Q: The target is magnesium protoporphyrin IX methyltransferase: MPSTTAAGHSSQKAVEKQAEKQEVKGYFETTGFERWNRIYSESEDVNKVQRNIRLGHQKTVDNVLAWLQEQGDLASRSFCDAGCGVGSLSLPLARLGAGSIAASDLSEAMVAEASRRAGEAGIAPGQLSFQASDLESLSGRYDTVICLDVFIHYPQAAAEEMVRHLAAMAEKHLIVSFAPYTPLLALLKGIGQLFPGPSKTTRAYTLREEGIVRAAAEAGFSPVRRNLNQAPFYFSRLIAFERTAC

The starting minibinder is: MSEEEEKEEHRNFQKAMSEQYKMLAEMLFKAYGFTDEQKNKIFSTYNEATKETGIIPLEKAQEIYDLLKKYINQ

Predicted structure:
């Protein structure tokens, strides 16, 4: 609702001028709000965006599963799924016979749902475990550490430090995905913030691949596979790293 | 991945992003009631900036963003 005009004990000229300004302001604020409401009440476009982001993320998950199957020997390997969401990677990985999976997500709600889905799928608790945790608090040693599409929450320097943290947990393989930096993607995200009304207040970061690769190299990992997974409104650079031989 | 495969991937990425840019821009134009002249300025700036390489330079992306803000605040 636009604010009502404020009136005071002013000279007639000043009152008329102020009333004129409030009327014009009220018109633009109301008109913008009505247009905003029409766009959001046509939430079909918003729902389509969200569906396409989910489909895009699924492509990245499927890509990782295919790479892991090509490597083989899943039953003897331990996995860390850092930022597991509702288990979109961990659940099918467990069904493919992974030896053990430690899955975590910051969201207790996501972890609870992932656990429910694992129970429905008949997956043994000894094979796949879930905990609510941020990335910074994760520890342990695993054959393969995987972190997909979590770095959207980290500016470049923090993402690079997190790569080093996750790499220290990885004995052989590190797999990450992130939104790649380009001026066009930055513009696209900027346009989203220009729409009227509340938008996501969480910053969404795009990252320069060179910095991610450098951070992994500092931790002893070299990139061995890359892919760019995309769908409408979803762009994710996927990189698999291997610890360099020594 | 070969150098040629990386170039093709980049071209496909730019095409997908360009379509999403146009879609979001049109939604924004409706939300604020841009004139045809304003819409044409936004799209011609993008098309000129990308005509040689298909890639928008950072300074041109910033210019387009600034134009959008200017037109919204009129």
């Amino acid at each position: 609702m636009p604010s009502t005009t404020a009136a005071g004990h002013s000279s007639q000229k000043a009152v008329e001028k102020q009333a004129e300004k409030q009327e014009v302001k009220g018109y633009f604020e109301t008109t913008g709000f009505e247009r905003w409401n029409r766009i959001y009440s046509e939430s079909e476009d918003v729902n389509k965006v969200q569906r396409n982001i989910r489909l895009g993320h699924q492509k990245t998950v499927d890509n990782v599963l295919a790479w892991l199957q090509e490597q083989g020997d899943l039953a003897s390997r331990s996995f860390c799924d850092a930022g597991c969401g509702v288990g979109s990677l961990s659940l099918p990985l467990a069904r493919l016979g992974a030896g053990s999976i430690a899955a975590s997500d910051l969201s207790e709600a996501m972890v609870a749902e992932a656990s429910r889905r694992a129970g429905e799928a008949g997956i043994a608790p000894g094979q796949l475990s879930f905990q609510a945790s941020d990335l910074e608090s994760l520890s342990g040693r695993y054959d393969t550490v995987i972190c997909l599409d979590v770095f959207i929450h980290y500016p470049q320097a923090a993402a690079e430090e997190m790569v080093r943290h996750l790499a220290a947990m990885a004995e052989k393989h590190l797999i990450v995905s992130f939104a790649p930096y380009t001026p066009l993607l930055a513009l696209l995200k900027g346009i989203g913030q220009l729409f009227p009304g509340p938008s996501k207040t969480t910053r969404a970061y795009t990252l320069r691949e060179e910095g991610i690769v450098r951070a992994a190299a500092e931790a002893g990992f070299s990139p061995v596979r890359r892919n760019l997974n995309q769908a409408p409104f979803y762009f994710s650079r996927l990189i698999a790293f291997e610890r360099t031989a020594c | 991945m070969s150098e040629e495969e990386e170039k093709e991937e980049h071209r496909n990425f730019q095409k997908a992003m360009s379509e999403q840019y146009k879609m979001l821009a049109e939604m924004l134009f409706k939300a604020y009631g841009f004139t045809d002249e304003q819409k044409n300025k936004i799209f011609s700036t993008y098309n000129e900036a990308t005509k040689e390489t298909g890639i928008i330079p950072l300074e041109k992306a910033q210019e387009i963003y600034d134009l959008l803000k200017k037109y919204i605040n009129q």

A: All structures and binding effects discussed here are computed predictions, not measurements.

Q: In the binder's first helix, F13 rests against target T182, L228 and F235. In which direction does F13->L push binding?

A: Nowhere; predicted binding stays about level, so the starting design remains the template. Leucine keeps L228 and F235 but loses T182, while binder A31 picks up target W36. A branched hydrophobic side chain apparently covers much of the ring's job.

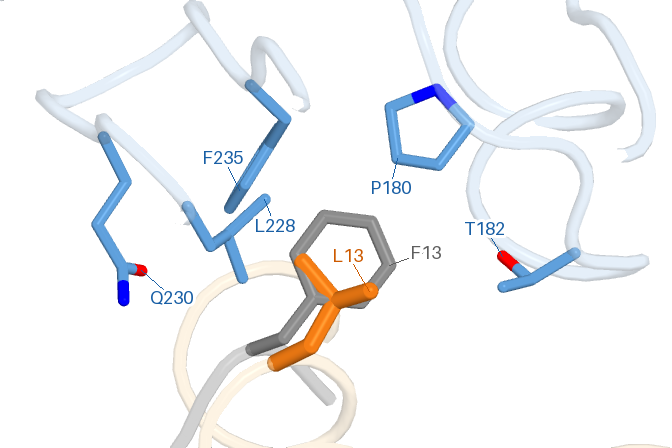
F13->L, with the old side chain gray, the new one orange, and target residues including T182, L228 and F235 blue. Here and below, any dashes link polar atoms that lie close in one sampled model; only those that persist from model to model count as bonds in the text.

Q: Also in helix 1, Q20 touches target L188, P232, F233 and F235 and hydrogen-bonds to the F233 backbone. Binder Y32 touches target P196 and hydrogen-bonds to the L194 backbone and, through its own backbone, to R35. Should I expect Q20->L/Y32->S to boost binding?

A: No, expect a steep decline. The variant cannot be placed reliably on the target. Lost hydrogen bonds may contribute, but this pairing cannot show which mutation matters.

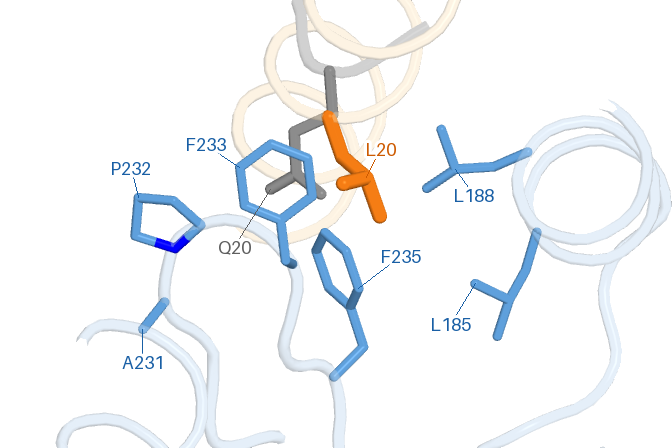
Q20->L overlaid on the template's pose, near target L188, P232, F233 and F235.

Q: Back at binder F13, beside target T182, L228 and F235, is binding better with F13->M?

A: No, it is predicted to be worse, with no dependable geometry. Since leucine is tolerated, methionine's flexibility or shape is a likelier cause than the missing ring.

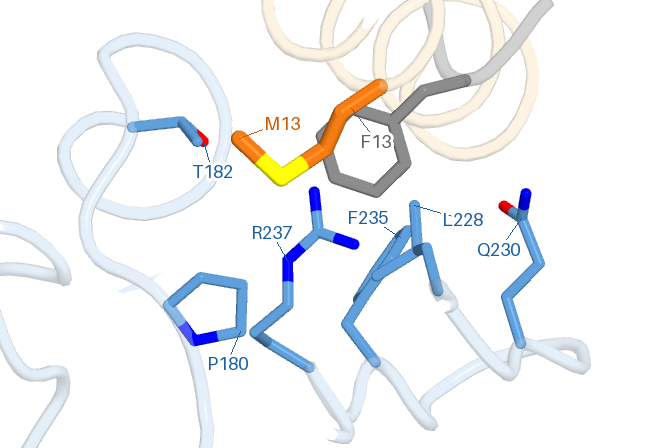
F13->M near target T182, L228 and F235.

Q: M17, in helix 1, contacts target L184, L185, L188 and F235. Tell me whether the M17->W variant gains or loses affinity.

A: It loses a great deal of predicted affinity. Its contacts are uncertain, but a bulky, rigid indole probably cannot fit against this hydrophobic patch.

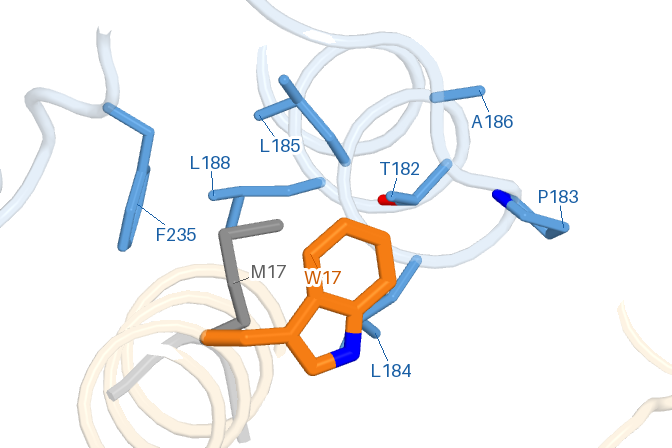
M17->W overlaid on the template's pose, near target L184, L185, L188 and F235.

Q: Farther along that helix, L28 leans on target L194 and F195. Could you say whether the binder attaches better after L28->W?

A: No, it should attach less well. No trustworthy arrangement emerges, though tryptophan may be the wrong shape for the space leucine fills.

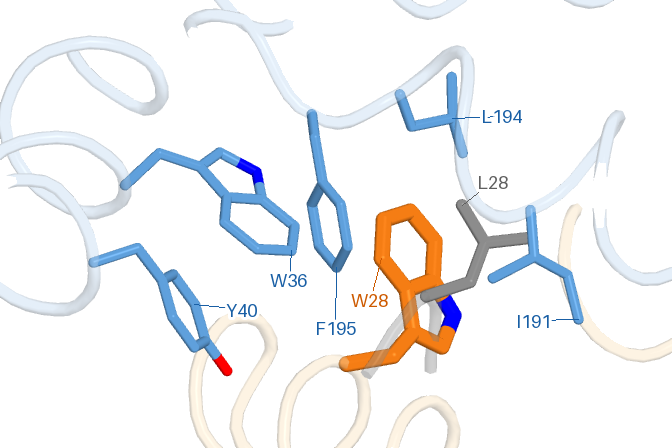
L28->W near target I191, L194 and F195.

Q: Binder Q20 hydrogen-bonds to the target's F233 backbone. Might Q20->L alone be expected to bind more poorly?

A: Yes, far poorer binding is expected, even with binder Y32 intact. The pose is unresolved, but leucine's side chain cannot hydrogen-bond, suggesting that this polar link matters despite its greasy surroundings.

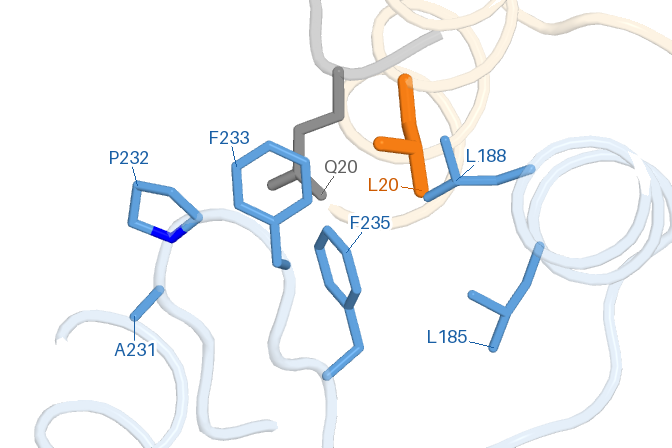
Q20->L overlaid on the template's pose, beside target P232, F233 and F235.

Q: In helix 1, M27 meets target D45 and F195, while Y32 engages target R35, L194 and P196. Which way does M27->W/Y32->Q push binding?

A: Sharply downward, in the prediction. Without a credible structure, I cannot separate added bulk at 27 from the loss of tyrosine at 32.

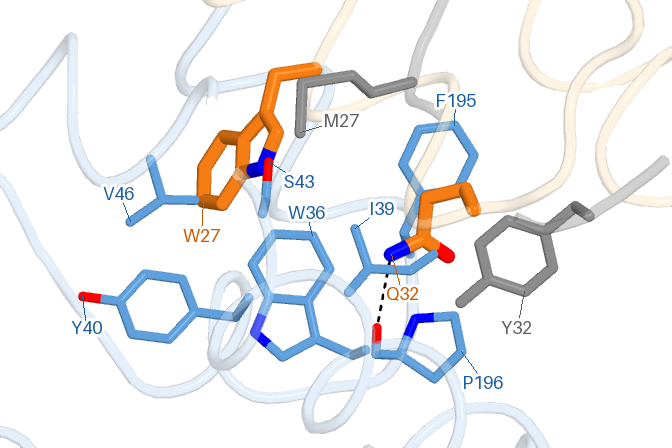
M27->W/Y32->Q near target W36, Y40, F195 and P196.

Q: Early in helix 1, E9 forms a salt bridge with target R237. Should I expect E9->G to strengthen binding?

A: No, expect a large drop. The new contacts are unclear, but glycine removes the charge pairing and may also loosen the helix.

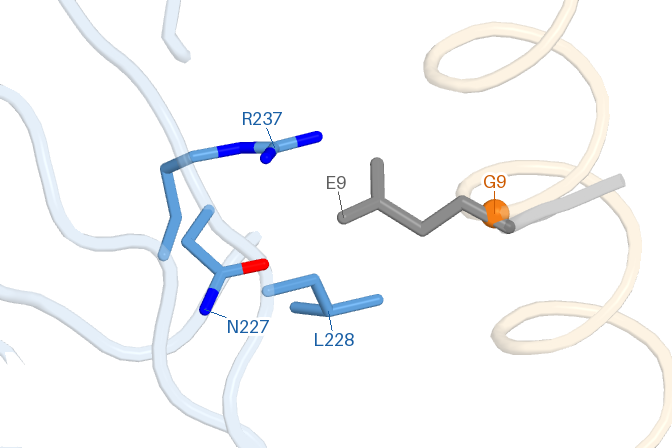
E9->G overlaid on the template's pose, near target N227, L228 and R237.

Q: Binder Y32 lies against target P196 and hydrogen-bonds with R35 and L194. Is binding better with Y32->N alone?

A: No, it is computed to be much worse, and the binder's placement is uncertain. Asparagine is probably too short to reach the L194 backbone and, like serine and glutamine, has no ring to lay against P196.

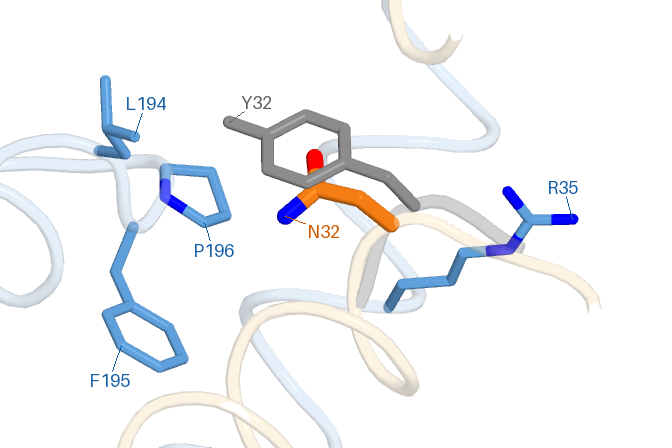
Y32->N overlaid on the template's pose, near target R35, L194 and P196.

Q: S18, in helix 1, only grazes target L184. Tell me whether S18->A/Y32->N, which also replaces that tyrosine beside target P196, gains or loses affinity.

A: Predicted affinity falls heavily, again without a settled pose. Alanine generally favors helices, but evidently cannot make up for the missing tyrosine.

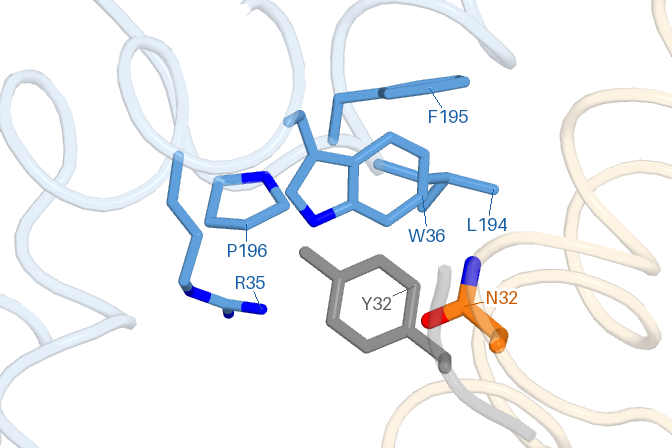
Y32->N from the paired variant, near target R35, W36, L194 and P196.

Q: Returning to binder L28, against target L194 and F195, does the binder attach better after L28->I?

A: No, weaker attachment is predicted, with no reliable contacts to explain it. Isoleucine is leucine's size but branches nearer the backbone. Together with the tryptophan result, this suggests that exact shape matters here.

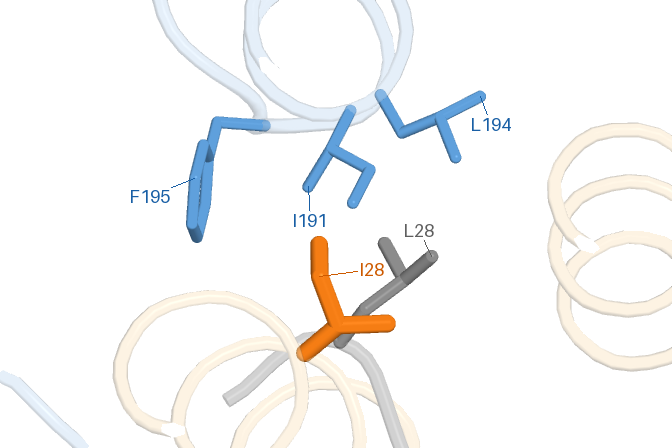
L28->I near target I191, L194 and F195.

Q: In the binder's third helix, A61 sits against target P183 and L187. Might A61->E bind more poorly?

A: Yes, much poorer binding is expected, so the template is still the starting design. The geometry is doubtful, but glutamate probably forces a larger, charged group into a tight nonpolar spot.

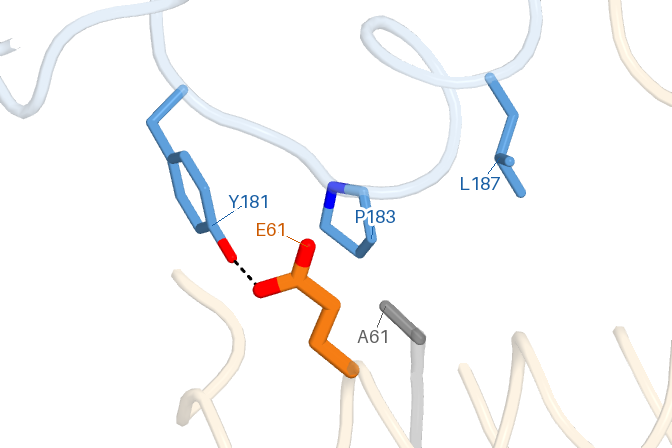
A61->E overlaid on the template's pose, near target Y181, P183 and L187.

Q: Binder M17 lies among target L184, L185, L188 and F235. In which direction does M17->A move binding?

A: Upward, by prediction, and this variant becomes the template. Alanine retains L184 and F235, while binder F13 now reaches L185. Given tryptophan's poor showing, a small residue plausibly lets the helix settle more comfortably.

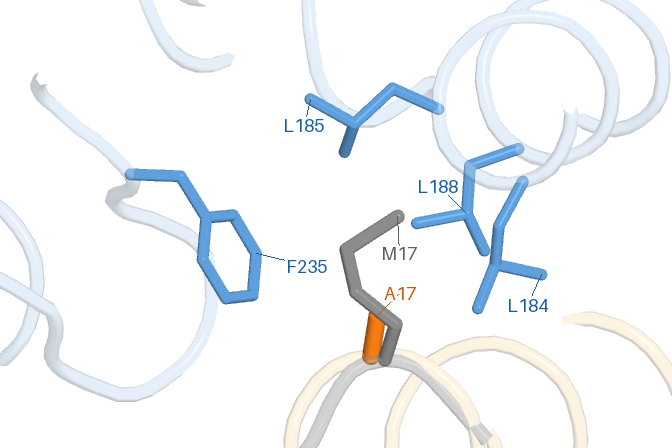
M17->A near target L184, L185, L188 and F235.

Q: In this template, binder M27 touches target F33, W36 and F195. Should I expect a boost from M27->W?

A: No, expect essentially no change, and methionine stays. Tryptophan keeps W36 and F195 and trades F33 for target Y40. This aromatic region seems to have room, which points to Y32->Q as the earlier pair's problem, although the template differs.

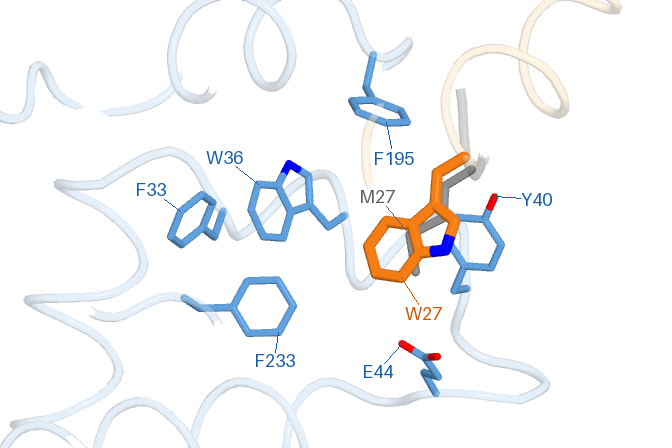
M27->W near target F33, W36, Y40 and F195.

Q: A16, in helix 1, contacts target F235. Does the binder bind better with A16->T?

A: Yes, far better in the prediction, and the mutation joins the template. Threonine keeps F235, hydrogen-bonds to target Q230 and nestles against Q230, A231 and P232. Its hydroxyl and methyl groups likely suit this partly polar surface. Elsewhere, binder E19, M23 and L24 gain target P232, K48 and I191, respectively, while binder F13 and Y21 lose target T182 and L187.

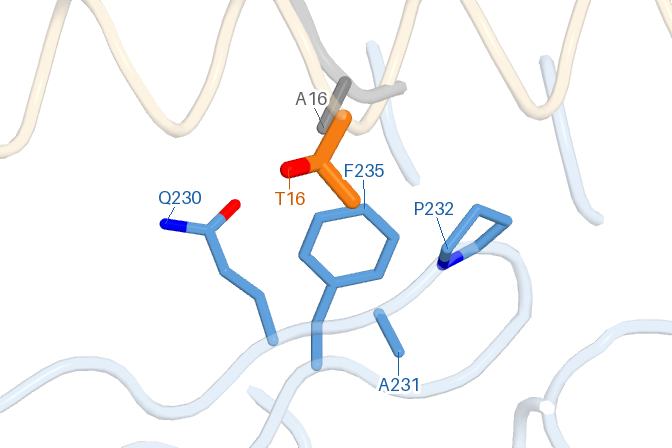
A16->T near target Q230, A231, P232 and F235.

Q: In helix 1, Y21 now touches target L188 and I191, and L24 touches target F33, L188, I191, F195 and F233. Tell me whether Y21->L/L24->M gains or loses affinity.

A: It gains predicted affinity, and both mutations are kept. L21 holds only L188, and M24 retains all the old partners except F33. Binder F13, M27 and L58 gain target T182, V49 and L184, respectively, while binder I56, I64 and L68 lose target L184, L187 and L194. A smaller residue beside a more flexible one may let the hydrophobic face repack, but neither mutation can be credited alone.

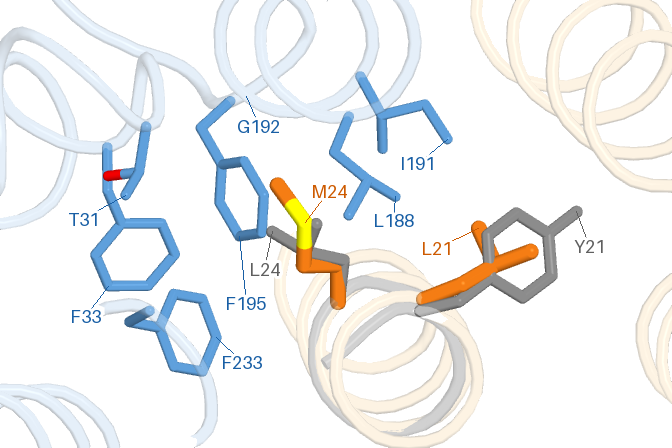
Y21->L/L24->M near target F33, L188, I191, F195 and F233.

Q: Which design comes out best overall?

A: The one carrying A16->T/M17->A/Y21->L/L24->M, predicted to bind far better than the start: MSEEEEKEEHRNFQKTASEQLKMMAEMLFKAYGFTDEQKNKIFSTYNEATKETGIIPLEKAQEIYDLLKKYINQ

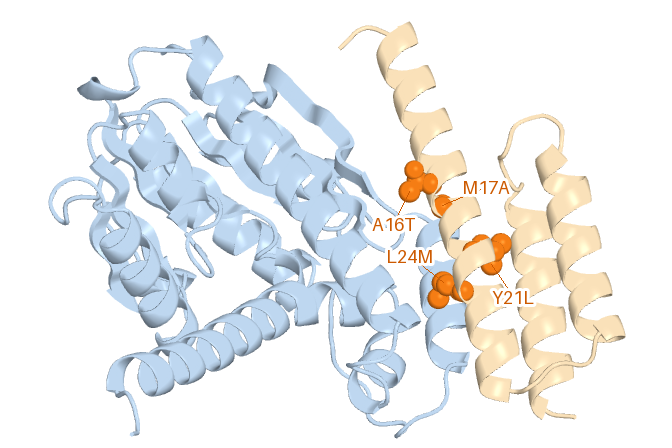
The whole final complex, with the target pale blue, the binder pale orange and the side chains that differ from the start as orange spheres.

Q: What does this target want from a binder?

A: The predictions favor a hydrophobic face on helix 1, covering target L184, L188, F195, F233 and F235 and secured by polar links. Those come from binder E9 to target R237, T16 to Q230, Q20 to the F233 backbone and Y32 to the L194 backbone.

Between those links, they favor phenylalanine or leucine at binder position 13, a small alanine at 17, leucine at 21 paired with methionine at 24, and leucine at 28. Position 27 accepts methionine or tryptophan. Helix 3 adds cover along target P183, L187 and L194.

They argue against glycine at 9, methionine at 13, tryptophan at 17 or 28, isoleucine at 28, leucine at 20, smaller polar replacements for Y32, and glutamate at 61.